Scientist: The target is a GTP-binding protein, or perhaps one domain of it, and the site is a patch where helices flank a strand. The target sequence is: MQGTTRDAIDTPYAYEDQEYVIIDTAGMRKKGKIYETTEKYSVLRALRAIERSDVVLVVLNAEEGIQEQDKKIAGYAHEAGKAVVIVVNKWDAIEKDEKTMNVFTQQIREHFLFLDYAPIIFVSANTKQRVHQILPIIQRVSENHAMRIQSSILNEVIEDSVARNPAPTDKGRRLRIYYATQVAIKPPTFVVFVNEPELMHFSYERFLENRIRETFDFEGTPIRLITRARA

The binder is a nanobody, numbered sequentially along its chain, and it starts as: DVQLVESGGGLVQPGGSLRLSCAASGDVERIYATGWYRQAPGKQRELVATIISSGFIKYADSVKGRFTISRDNAKNTVYLQMNSLRPEDTAVYYCNAFLRGRGSVYFVYWGQGTLVTVSS

Here is the predicted structure of the unmutated complex.
């Protein structure tokens, strides 16, 4: 048997005091006689493993594509604030050219819109030790997940962003951002102090997040913005 | 696409030294990281050392102080200098390379491996 995980879909790993988990739903879906009760049970195990991990590896099978279970598990990892890496397994089982890889990458980005920050790694062979084969990327995302940035630089980015794209007026009022600071890691979490928190619309919050990501390398990690009133 | 060719393996006595080479050809300008891994008989493949494009280096604890990874960009070659070799270092040594494409997409390529035997 070549290249597939033979055990559970949630295999915990430890490396340099970091805890990683591998979620391989592709090995359990409809390949051969994959059992429906096993799939449901495996999802519950995956959710618990995600809660105990720092980095989640979402393993996709190039032949089977992306399934609803993949999106559900990946969404949970994102909501739990975990670093995420997308691994495309069994890539050598289909035609490998740049166009085919770009099409599959686009499909992944379309199905996992909330995971634009997650790197996608194409591996040419299934092995028992996926973690060891991709450790440099795992380490990169783990470091980004725990990154602290200087408040002065963070505030320069926010001030420039507001200057370039002022927040829209809402009933004659405009969001005013006084300053921001980082209050947590794993994931990086920033508090943005404003005049009126209800004026921070979702689209503007995403704009600020994207501007932060343009300056700081948060590849592989969600980041959180928390809006607070300055009292 | 990248092709990797390892060389420099062989038989050496305990306490000896070897230098492994991983020569890269193809889309070498896209290489984000290169690493050395090893697999002893009956064991799982394990990390030995990595070097990323910025020059940052990581070593496995078992080889720190004995092995040195280095890069020659002019030759597109990554080296592993192995000193103070022990019988437990006996393994097939593989290099790999991570190529970074657009949009945070990575491709992993492996060499064929080179055998290192440490025995008296």
């Amino acid at each position: 048997m070549q290249g597939t995980t033979r055990d559970a879909i949630d295999t915990p790993y430890a490396y340099e005091d970091q805890e990683y988990v591998i979620i391989d739903t592709a090995g359990m879906r409809k390949k051969g006689k994959i059992y429906e009760t096993t799939e449901k049970y495996s999802v519950l195990r995956a959710l618990r493993a995600i809660e105990r991990s720092d980095v989640v590896l979402v393993v996709l099978n190039a032949e089977e594509g992306i399934q609803e279970q993949d999106k559900k598990i990946a969404g949970y990892a994102h909501e739990a604030g975990k670093a995420v890496v997308i691994v495309v397994n069994k890539w050598d089982a289909i035609e490998k050219d740049e166009k085919t890889m770009n099409v599959f990458t686009q499909q992944i980005r379309e199905h996992f819109l909330f995971l634009d920050y997650a790197p996608i790694i194409f591996v040419s062979a299934n092995t028992k030790q996926r973690v060891h084969q991709i450790l440099p990327i795992i380490q990169r995302v783990s470091e980004n997940h725990a990154m602290r940035i200087q408040s002065s630089i963070l505030n320069e980015v926010i001030e420039d962003s507001v200057a370039r794209n002022p927040a829209p007026t809402d009933k004659g009022r405009r969001l005013r951002i006084y300053y921001a600071t980082q209050v947590a890691i794993k994931p990086p979490t920033f508090v943005v102090f404003v005049n009126e928190p209800e004026l921070m619309h979702f689209s503007y919050e995403r704009f600020l997040e994207n501007r932060i990501r343009e300056t700081f390398d948060f590849e592989g990690t969600p980041i959180r913005l928390i809006t607070r009133a300055r009292a | 696409d990248v092709q990797l060719v390892e060389s420099g393996g062989g038989l050496v006595q305990p306490g000896g030294s070897l230098r492994l080479s991983c020569a890269a050809s193809g889309d070498v300008e896209r290489i984000y990281a290169t690493g050395w891994y090893r697999q002893a008989p009956g064991k799982q493949r394990e990390l030995v050392a990595t070097i990323i494009s910025s020059g940052f280096i990581k070593y496995a604890d078992s080889v720190k102080g004995r092995f040195t990874i280095s890069r020659d960009n002019a030759k597109n070659t990554v080296y592993l200098q192995m000193n103070s070799l022990r019988p437990e270092d006996t393994a097939v040594y593989y290099c790999n390379a991570f190529l970074r494409g657009r949009g945070s997409v990575y491709f992993v390529y492996w060499g064929q491996g080179t055998l290192v035997t440490v025995s008296s």

Colleague: The binder's CDR3 pairs backbone to backbone with the target's strand at I120 and F122. Nearby lie the target's helical residues M101, T105, P136, I137 and R140, and E219 in a loop. Every structure and effect here comes from comparing computed predictions, not from measurement. Each design is judged against the parent, the best one so far.

Scientist: G101Y: keep or toss, binding-wise?

Colleague: Keep; predicted binding improves. This CDR3 glycine has no lasting contact, whereas tyrosine lies against the target's E98 and M101. The ring probably covers surface that was going unused. This design becomes the parent.

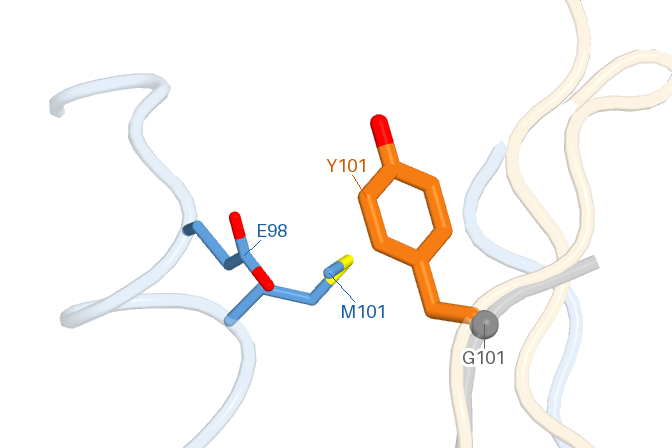
G101Y beside the target's E98 and M101, with the old residue in gray, the new one in orange and target residues in blue. Only one of the repeated predictions is pictured each time, with dashes for its possible hydrogen bonds; the text counts only contacts that most of the models share.

Scientist: Would F98Y/Y106F hurt the binder's grip on the target?

Colleague: Yes, predicted binding weakens sharply. In CDR3, F98 nestles against the target's Q133, I134, P136 and I137. Tyrosine hydrogen-bonds to Q133's backbone but leaves both isoleucines. Removing the hydroxyl at 106 costs a hydrogen bond to the target's E219, and binder V108 loses its strand pairing too. A hydroxyl at 98 may suit that greasy patch poorly, but either edit could be responsible.

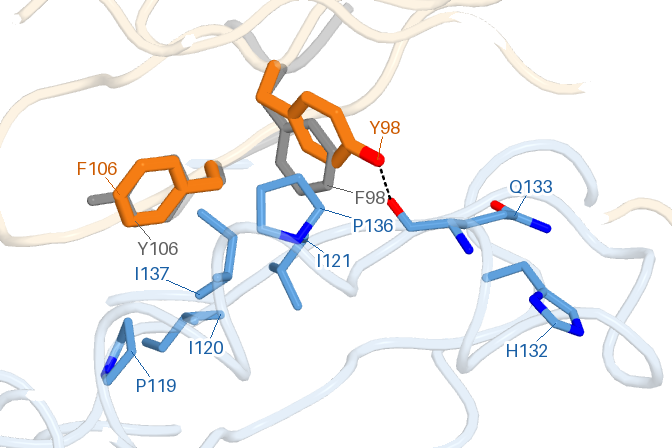
F98Y/Y106F with the target's P119, I121, Q133, P136 and I137.

Scientist: Tell me whether Y101V/Y106F affects binding.

Colleague: It seems to: predicted binding falls steeply. The binder can't be placed reliably, so there are no new contacts to read. Valine may be too short to reach the target's E98 and M101, and 106 again lacks its hydroxyl, but the two effects can't be separated.

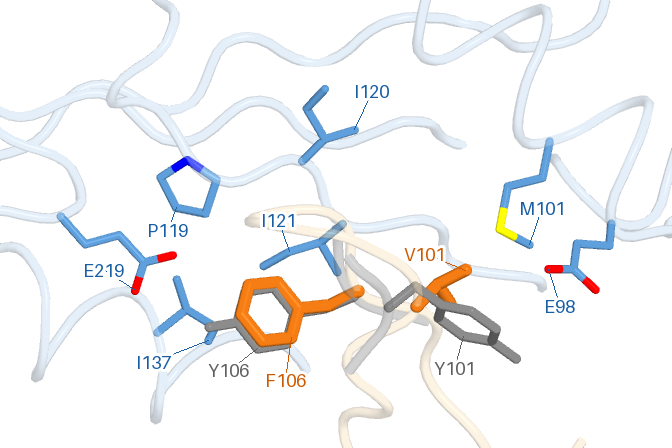
Y101V/Y106F with the target's E98, M101, I121, I137 and E219.

Scientist: In which direction does T50W/G103Q shift affinity?

Colleague: Neither; predicted affinity is about the same. In CDR2, tryptophan keeps threonine's contact with the target's P136 and adds Y15 and L135. In CDR3, position 103 hydrogen-bonds to the target's R109 through its backbone, which glutamine also does. More contact brings no net gain here, so the parent stays.

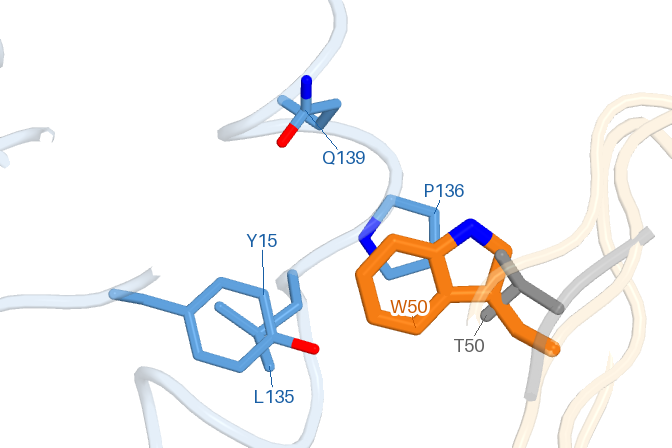
T50W with the target's Y15, L135 and P136.

Scientist: Predict the consequence of N96F/F107G for target engagement.

Colleague: Probably much weaker engagement, with no dependable placement. In the parent's CDR3, N96 only grazes the target's Q133, while F107 rests on its W91 and F122. A ring at 96 might crowd the interface, or glycine might loosen the paired strand.

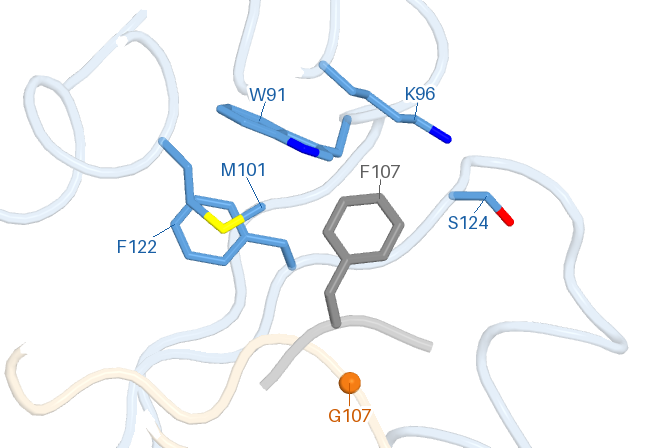
F107G near the target's W91, M101 and F122.

Scientist: Does A33V/F107N make this a weaker binder?

Colleague: No, a stronger one by prediction, and both edits carry forward. In CDR1, valine sits on the target's P136 as alanine did. Asparagine merely brushes the target's W91, M101 and F122, so a ring at 107 appears dispensable. Elsewhere, binder Y32 reaches the target's R140, Q44 meets its H132 and K58 forms a salt bridge with its E143, though binder Y37 loses a hydrogen bond. The interface may settle better overall, but neither edit can take the credit alone.

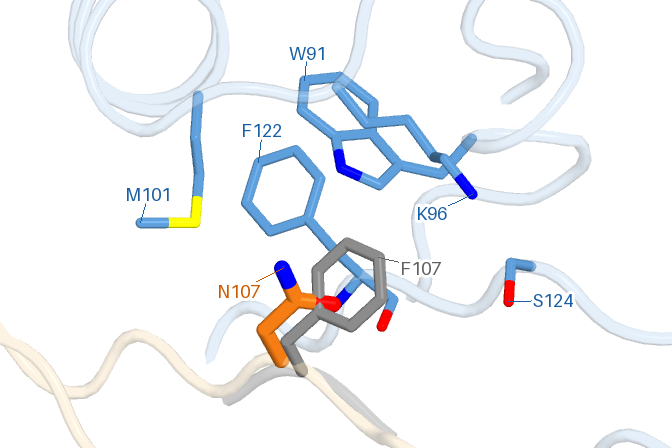
F107N near the target's W91, M101 and F122.

Scientist: F98Q/S104Y: keep or toss?

Colleague: Toss; predicted binding is far worse. Glutamine hydrogen-bonds to the backbone of the target's Q133 but abandons I134, P136 and I137. Tyrosine at 104, in CDR3, keeps the strand pairing and reaches the target's Y117, but loses serine's hydrogen bond to E219. Both replacements at 98 give up nonpolar contact, which hints that it matters, though each comes with another edit.

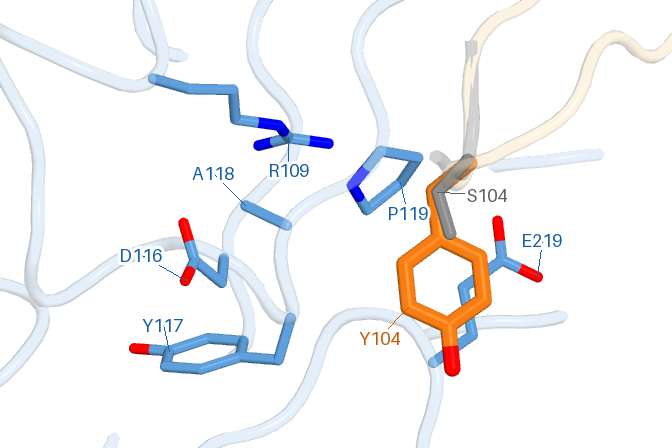
S104Y with the target's Y117, P119 and E219.

Scientist: Would V105R loosen the binder's grip?

Colleague: Yes, drastically in the prediction, which finds no trustworthy arrangement. This CDR3 valine tucks among the target's M101, T105 and F122. A long, charged arginine probably can't fit that largely nonpolar space between helix and strand.

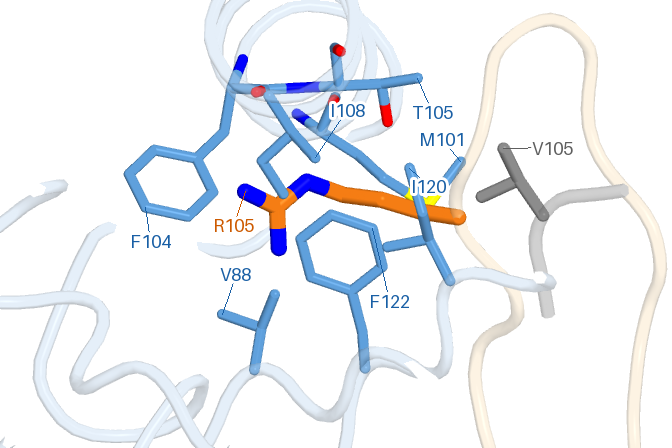
V105R overlaid on the parent's pose, among the target's M101, T105, I120 and F122.

Scientist: Tell me whether Y32D/Y106F affects binding.

Colleague: It seems to: predicted binding improves, giving a new parent with both edits. In CDR1, Y32 touches the target's I137 and hydrogen-bonds to R140; aspartate makes a salt bridge with that arginine instead. F106 loses the hydrogen bond to the target's E219 but keeps the strand pairing and its seat against P119, I121, I137 and E219. Binder L47 also gains the target's P136, while S104 loses some contact.

The charge pair is a plausible source of the gain, though it isn't isolated. Y106F is tolerated here, which casts more suspicion on its earlier partners, F98Y and Y101V.

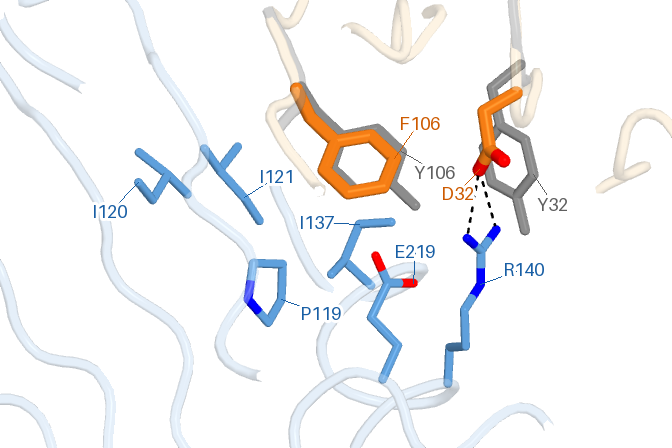
Y32D/Y106F with the target's P119, I121, I137, R140 and E219.

Scientist: Which way does K58S/F106I move affinity?

Colleague: Downward; predicted affinity drops. Serine at 58, in CDR2, can't maintain lysine's salt bridge with the target's E143. Isoleucine at 106 keeps the strand pairing and the target's I121 and I137, but no longer reaches P119 or E219. Either loss could account for it.

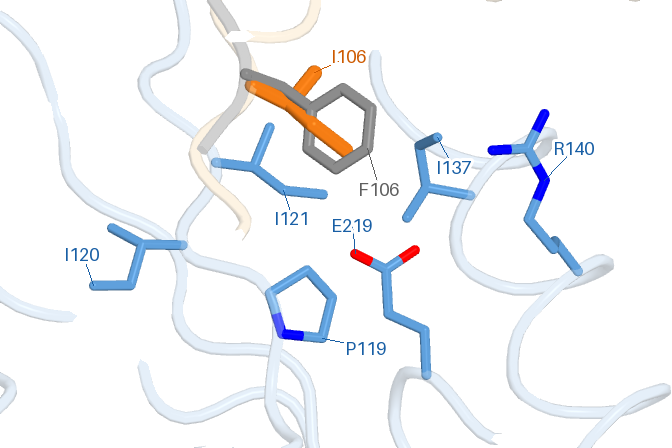
F106I with the target's P119, I121, I137 and E219.

Scientist: What does S104Y/N107L do to target engagement?

Colleague: It probably weakens it greatly. Leucine leans on the target's F122, and tyrosine spreads over its Y117, P119 and E219, again without serine's hydrogen bond to E219. Both designs containing S104Y fare badly, suggesting that a small hydrogen-bond donor suits 104, although the edit never appears alone.

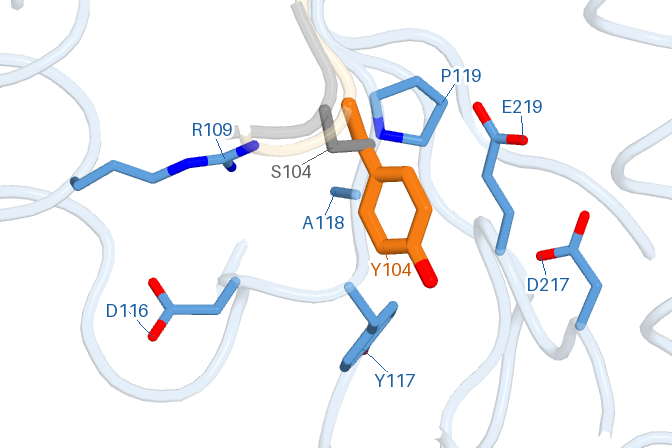
S104Y beside the target's Y117, P119 and E219.

Scientist: Does D32E make this a weaker binder?

Colleague: Yes, it is predicted to be weaker. Glutamate forms the same salt bridge with the target's R140, so the contacts don't explain the drop. Perhaps the shorter aspartate holds the charge in place more easily.

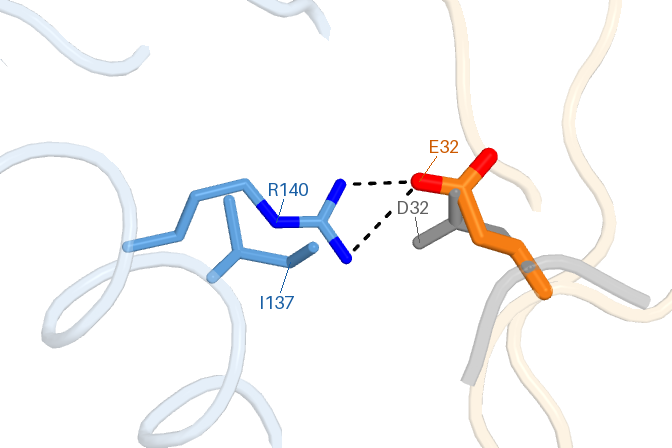
D32E with the target's I137 and R140.

Scientist: F106W/N107D: keep or toss?

Colleague: Toss; predicted binding worsens a great deal. Tryptophan keeps the strand pairing, hydrogen-bonds to the target's E219 and reaches R140, but leaves P119. Aspartate skims the same residues as asparagine. The binder shifts, and its Y101 loses the target's E98. The larger ring may displace it, or the new charge may be unwelcome beside nonpolar residues.

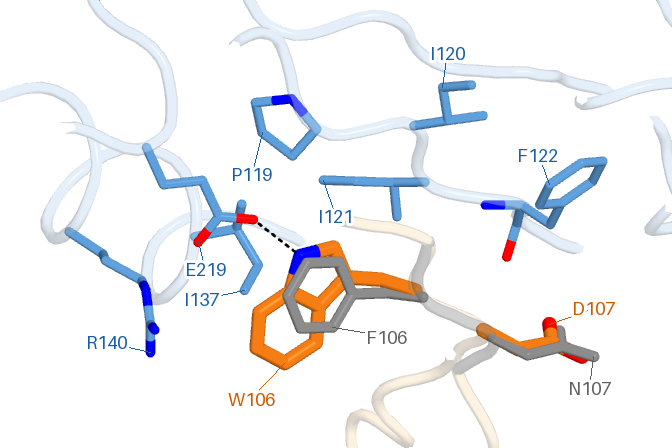
F106W/N107D with the target's P119, I121, F122, R140 and E219.

Scientist: Would F106N hurt the binder's grip?

Colleague: Yes, predicted binding weakens severely, and the binder's position becomes uncertain. Phenylalanine bridges the target's I121 on the strand and I137 on a helix. Small, polar asparagine probably can't fill that space, even though its backbone could in principle still pair.

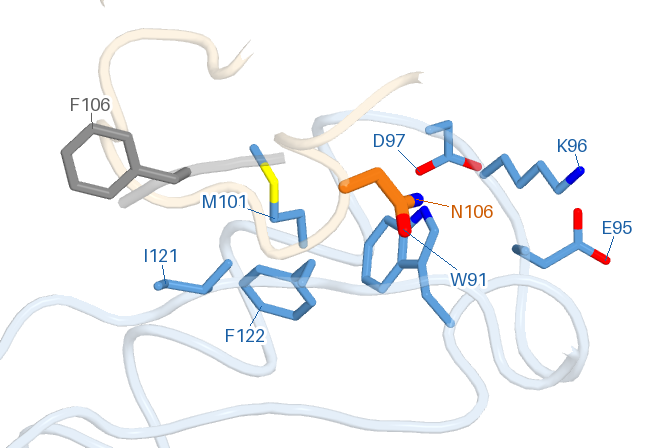
F106N overlaid on the parent's pose, with the target's W91, M101, I121 and F122.

Scientist: Which design comes out best overall?

Colleague: The one carrying Y32D/A33V/G101Y/Y106F/F107N. It is predicted to bind far better than the start, with a confidently modelled interface. Its sequence is: DVQLVESGGGLVQPGGSLRLSCAASGDVERIDVTGWYRQAPGKQRELVATIISSGFIKYADSVKGRFTISRDNAKNTVYLQMNSLRPEDTAVYYCNAFLRYRGSVFNVYWGQGTLVTVSS

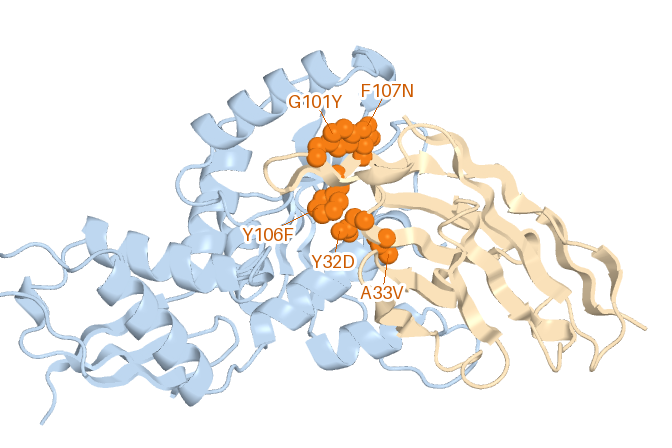
The final complex, with the target in pale blue, the binder in pale orange and the side chains that differ from the start as orange spheres.

Scientist: So what does this target want from a binder?

Colleague: The predictions favor a CDR3 that pairs with the target's I120 and F122 through binder positions 104, 106 and 108. Along it, they favor serine at 104 toward the target's E219, a compact nonpolar valine at 105, and a six-membered aromatic ring at 106. Phenylalanine at 98 covers the target's I134, P136 and I137, and tyrosine at 101 covers its E98 and M101. Around that core, they favor matched charges: aspartate at 32 for the target's R140, and lysine at 58 for its E143. Position 107 can do without a ring.

The clearest things to avoid are arginine at 105, asparagine at 106 and, less severely, glutamate at 32. Paired edits also cast doubt on polar groups at 98, bulk at 104, and isoleucine or tryptophan at 106.